Substitutions in a minibinder directed at ribosomal protein uL23

The target is bacterial uL23, a protein of the large ribosomal subunit. The site considered here is a face of beta strands with adjoining helices and loops.

Target sequence: MESRKIILKPVVTEASMADMDDKRYTFDVDTRATKTQVKKAIEEIFDVKVVKVNILNVRGKLKRMGRYAGYTKKRRKAIVTLSSDSKEIKLFEE

Starting sequence of the 64-residue helical binder: PSFEEELRMYERIKLELMRYFDEQGIDDNDPRFINRMGRFMISRDAMLERYLGPEGAEEFEEQQ

The site combines basic side chains, including Arg24, Lys35, Lys52, Arg59, Arg75 and Lys77, with nonpolar ones such as Val11, Leu56, Val58 and Ile79. All structures described here are computed models, and all binding outcomes are predictions rather than measurements. Each variant is made from, and compared with, the running best, initially the starting design. Substituted residues always belong to the binder.

The substitution Arg19 to Asp, in the first helix, is predicted to benefit binding. The starting design has no reliable placement on the target, whereas the variant docks with Asp19 in a salt bridge to target Arg59. A likely explanation is that the substitution removes a positive charge from beside another and supplies a polar partner instead. Asp19 is carried forward.

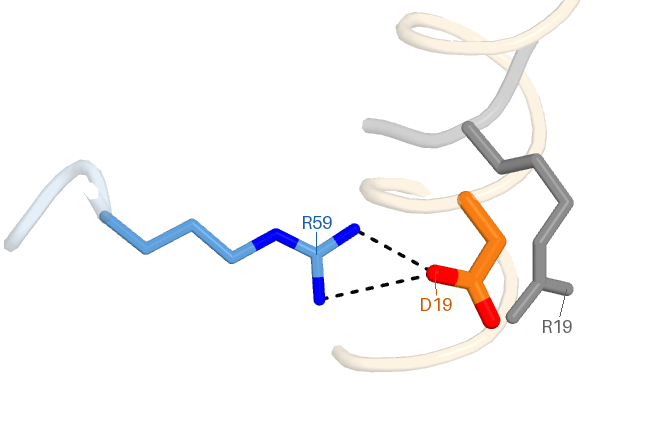
Arg19 to Asp beside target Arg59, with the old side chain in gray, the new one in orange and target residues in blue. These views use one predicted model apiece and draw its polar contacts as dashes; the text counts only contacts that most of the models share.

With Asp22 to Glu, also in the first helix, the binder is expected to hold the target about as firmly. Asp22 forms salt bridges with target Arg59 and Lys61; the longer glutamate keeps the former and only rests against Lys61. Either acid appears to serve at this basic patch, and Asp22 stays.

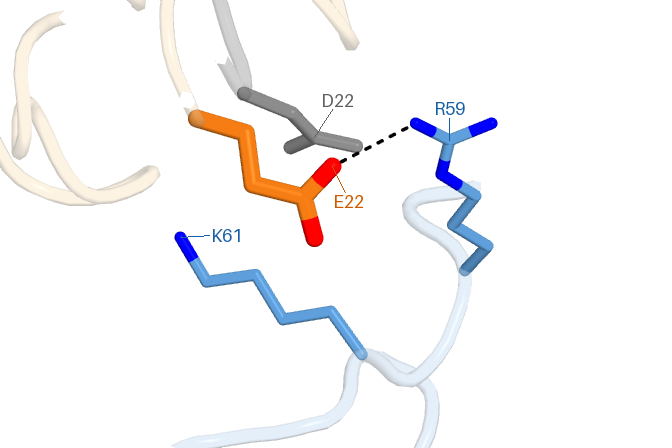
Asp22 to Glu, with target Arg59 and Lys61.

The Ile42 to Asp variant, altered in the second helix, is predicted to associate about as readily as the running best. Packing against target Arg24 becomes a salt bridge, and binder Asp45 and Glu61 gain bridges to target Lys52 and Lys35, respectively. However, binder Pro31, Ile34 and Met41 lose their respective packing against target Glu14, Val11 and Leu56. These changes may cancel, and the substitution is not kept.

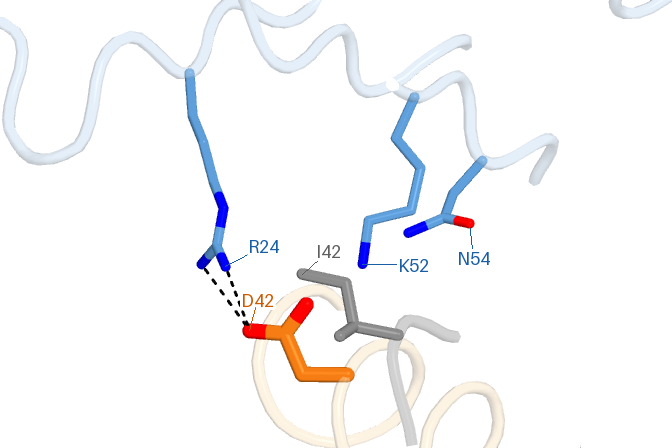
Ile42 to Asp, with target Arg24, Lys52 and Asn54.

Ile34 to Gln, in the second helix, is harmful to predicted binding. Isoleucine lies against target Val11, Thr26 and Lys77, and with glutamine the binder can no longer be placed with confidence. The polar amide probably suits this packed position less well than a branched hydrocarbon, and Ile34 is retained.

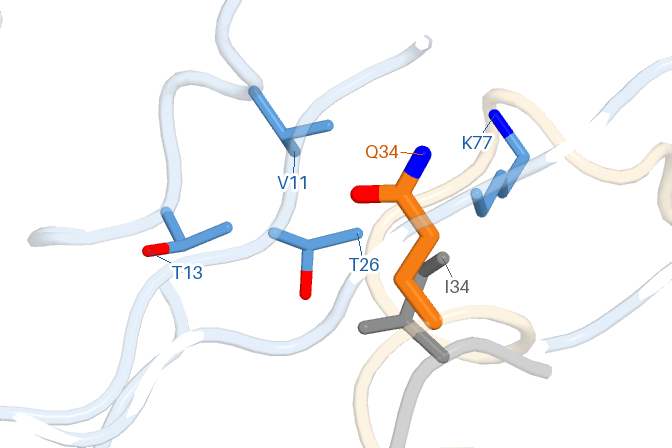
Ile34 to Gln, with target Val11, Thr13, Thr26 and Lys77.

With Leu15 to Asn, in the first helix, the modelled hold on the target is about the same. Both side chains only graze target Arg59, although binder Met18 now packs against that residue. Position 15 seems peripheral, and the running best is unchanged.

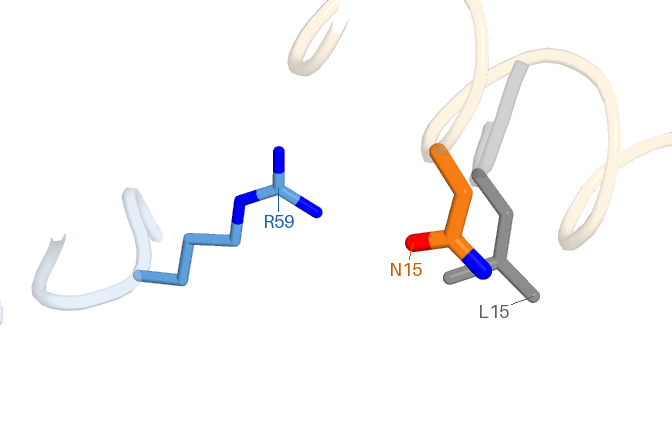
Leu15 to Asn, with target Arg59.

The variant combining Asp22 to Pro and Asp28 to Tyr is predicted to associate far less readily, and it has no dependable bound arrangement. In the running best, Asp22 pairs with target Arg59 and Lys61. Binder Asp28, in the loop after the first helix, lies near the target's own Asp28, but it packs against target Val58, forms salt bridges with Arg75 and Lys77, and makes a backbone hydrogen bond to Lys77. Removing both acids plausibly weakens this anchorage, and proline may also distort the helix. Their separate effects are unresolved, and neither substitution is kept.

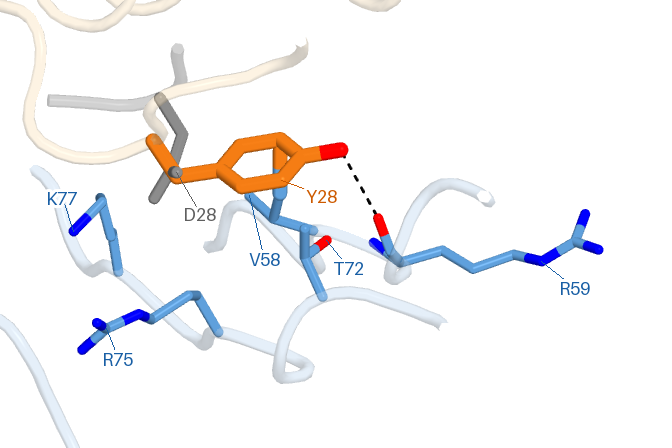
Asp28 to Tyr, with target Val58, Arg59, Thr72, Arg75 and Lys77.

Tyr20 to Phe and Met47 to Phe, in the first and second helices, are together inconsequential for predicted binding. Neither position makes a lasting contact with the target before or after, which fits the outcome. The pair is not carried forward.

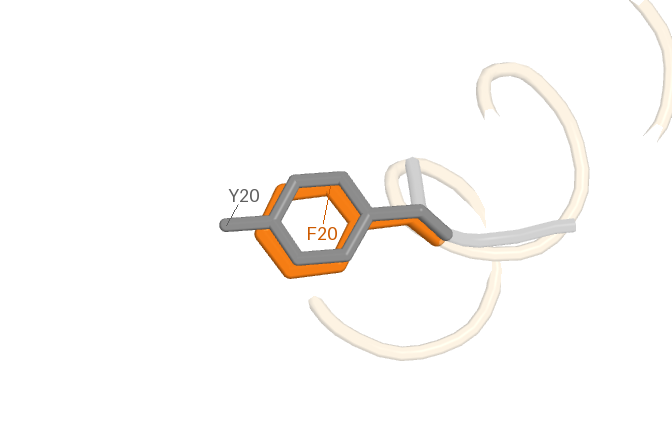
Tyr20 to Phe, with no target residue near enough to be drawn.

With Ile42 to Val and Asp45 to Leu, both in the second helix, the binder is expected to hold the target less firmly. Previously, Ile42 packs against target Arg24, while Asp45 forms a salt bridge with target Lys35 and a hydrogen bond with Asn54; the variant's placement is uncertain. Leucine may be a poor match for these polar surroundings, although its effect cannot be separated from that of valine. Both are set aside.

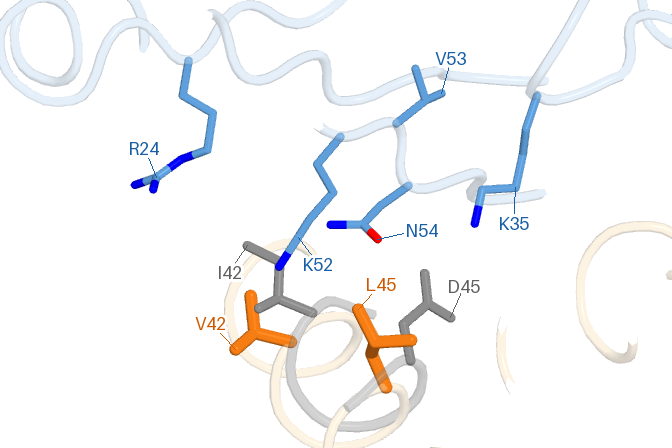
Ile42 to Val and Asp45 to Leu, with target Arg24, Lys35, Lys52 and Asn54.

The variant carrying Leu15 to Arg and Gly38 to Val is predicted to associate more readily. Gly38, in the second helix, scarcely reaches target Ile79, whereas valine packs against both Ile79 and Arg24. Position 15 gives up its marginal contact with target Arg59. Elsewhere, binder Met41 gains packing against target Ile79, binder Asp45 switches its salt bridge from target Lys35 to Lys52, and binder Glu61 takes up Lys35. Binder Pro31 and Ile34 lose packing against target Glu14 and Thr26, respectively. Valine filling the space left by glycine is a plausible cause, but neither substitution is tested alone. Both enter the running best.

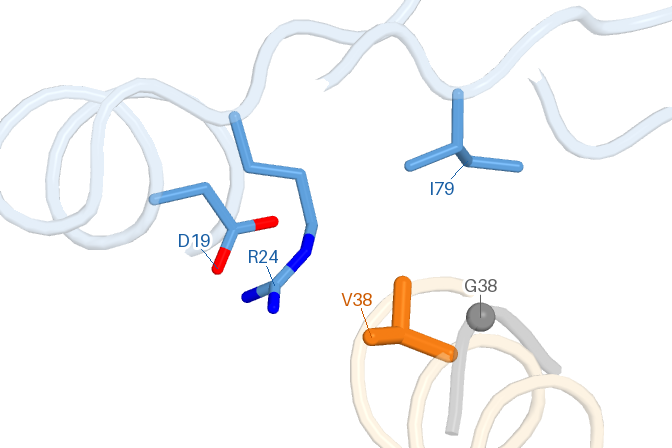
Gly38 to Val, with the target's Asp19, Arg24 and Ile79.

Asp28 to Glu together with Met47 to Phe is detrimental to computed binding. Glu28 still packs against target Val58, Arg75 and Lys77 and keeps the salt bridge to Arg75, but the bridge to Lys77 is lost. Position 47 again has no persistent contact, so the likelier cause is that the longer acid places its charge less well. Neither substitution is retained.

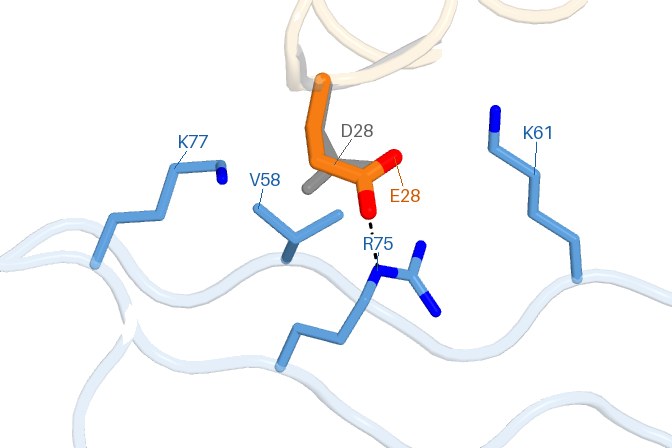
Asp28 to Glu, with target Val58, Lys61, Arg75 and Lys77.

With Ile42 to Glu, the binder is predicted to hold the target about as firmly. Ile42 by now only brushes target Arg24, and glutamate forms a salt bridge with it. That gain may be offset by lost packing of binder Met18 against target Leu56 and of binder Ile34 against target Lys77. The running best stands.

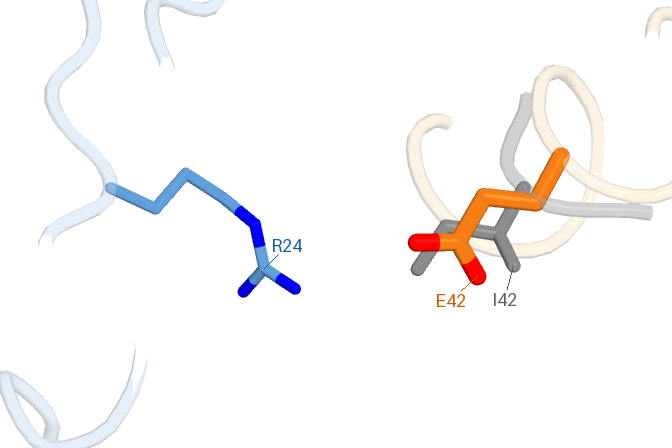
Ile42 to Glu, with target Arg24.

The variant with Asp28 to Phe and Glu58 to Gln is expected to associate less readily. Phe28 packs against target Val58 and Lys61 but cannot form the salt bridges to Arg75 and Lys77. In the third helix, Gln58 loses the bridge that glutamate makes to target Lys52. Binder Met18 gains packing against target Val58 and a backbone hydrogen bond to Arg59, while binder Asp22 stops packing against target Lys61. The lost charge pairs probably outweigh the new contacts, and both acids stay.

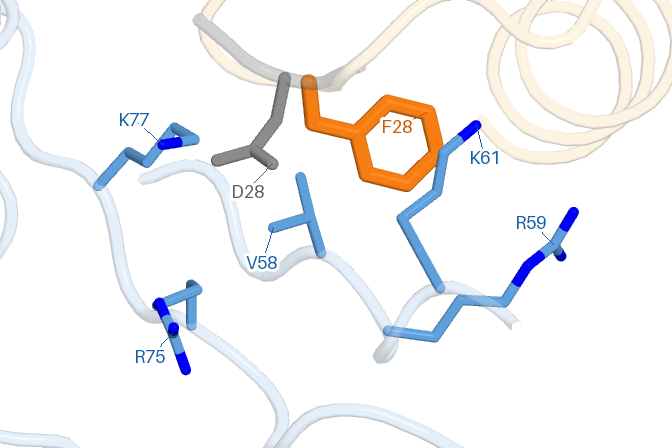
Asp28 to Phe, with target Val58, Arg59, Lys61, Arg75 and Lys77.

Ile42 to Glu combined with Asp45 to Arg is strongly beneficial to predicted binding. Position 42 trades its faint contact with target Arg24 for a salt bridge to Lys52, formerly the partner of binder Asp45. Arg45 gives up that bridge and the hydrogen bond to target Asn54, and sits near the like charge of target Lys35. Binder Glu58 gains a bridge to Lys35 and binder Gln64 a backbone hydrogen bond to target Arg76, while binder Met18 and Met41 lose packing against target Leu56 and Ile79, respectively.

Because Glu42 alone makes little difference in the same background, the gain appears to require Arg45, possibly in concert with Glu42. The arginine's own contacts do not explain it, though a rearrangement of neighbouring charge pairs might. Both substitutions are carried forward.

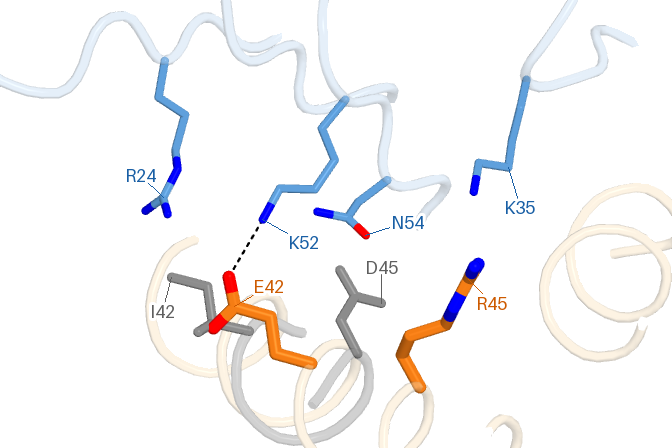
Ile42 to Glu and Asp45 to Arg, with target Arg24, Lys35, Lys52 and Asn54.

With Asp19 to Asn, the modelled binder holds the target about as firmly. A hydrogen bond replaces the salt bridge to target Arg59, suggesting that a neutral polar partner suffices and that the earlier benefit owes much to removing arginine. Asp19 remains.

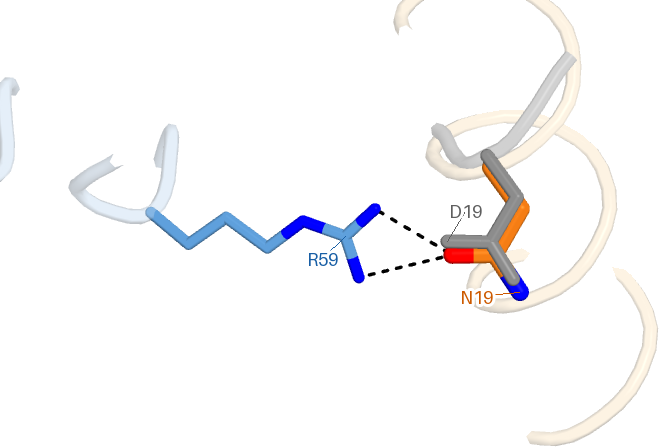
Asp19 to Asn, with target Arg59.

The Pro31 to Ser variant, altered early in the second helix, is predicted to associate about as readily as the running best. Both residues rest against target Ala15, so the proline ring seems unnecessary for this contact. The substitution is not adopted.

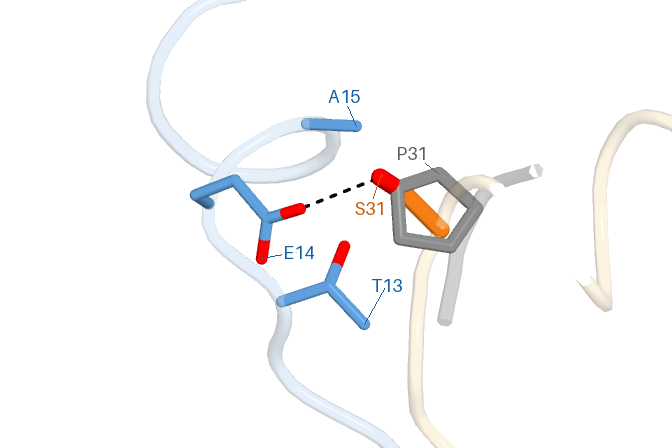
Pro31 to Ser, with target Thr13, Glu14 and Ala15.

Phe33 to Leu, in the same helix, has little consequence for computed binding. The aromatic ring packs against target Leu56 and Val58, whereas leucine only skims Leu56. The contacts do not explain why this loss is tolerated, and Phe33 stays.

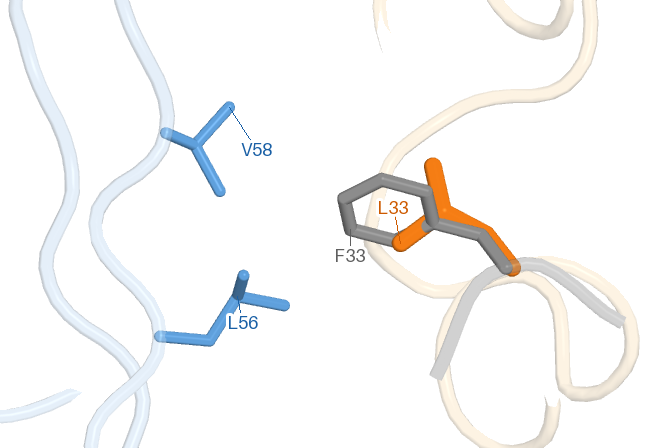
Phe33 to Leu, with target Leu56 and Val58.

The best design overall carries Leu15 to Arg, Arg19 to Asp, Gly38 to Val, Ile42 to Glu and Asp45 to Arg. It is predicted to bind far better than the starting design, with a confidently modelled interface.

Final sequence: PSFEEELRMYERIKRELMDYFDEQGIDDNDPRFINRMVRFMESRRAMLERYLGPEGAEEFEEQQ

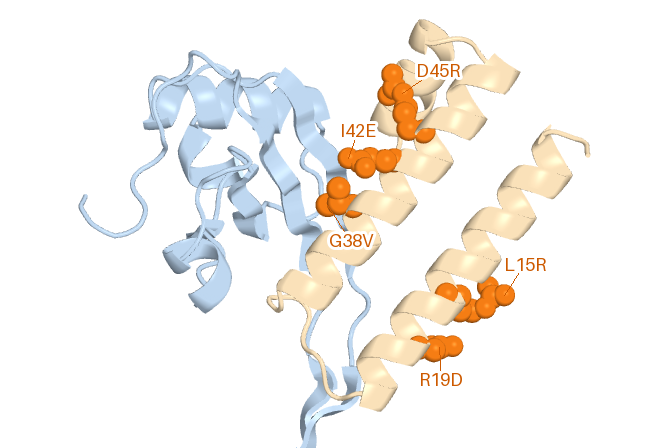
The whole final complex, with the target in pale blue, the binder in pale orange and side chains that differ from the start as orange spheres.

The predictions favor a binder that surrounds a nonpolar helical face with acids matched to the target's basic residues. On that face, binder Phe33, Ile34, Met37, Val38 and Met41 cover target Thr26, Leu56, Val58 and Ile79. Position 34 appears to need a nonpolar side chain, position 33 tolerates leucine, and valine at 38 is favored in combination with Arg15. Around the face, the models favor aspartate at 28 for target Arg75 and Lys77, either acid at 22 for target Arg59, and aspartate or asparagine at 19 for the same arginine. They also favor Glu42 paired with Arg45, an arrangement in which Glu42 meets target Lys52 while binder Glu58 and Glu61 meet target Lys35.

The predictions argue against arginine at 19 and glutamine at 34. On evidence from combined substitutions only, they also argue against replacing binder Asp28, even with glutamate, and suggest caution with proline at 22, leucine at 45 and loss of the acid at 58.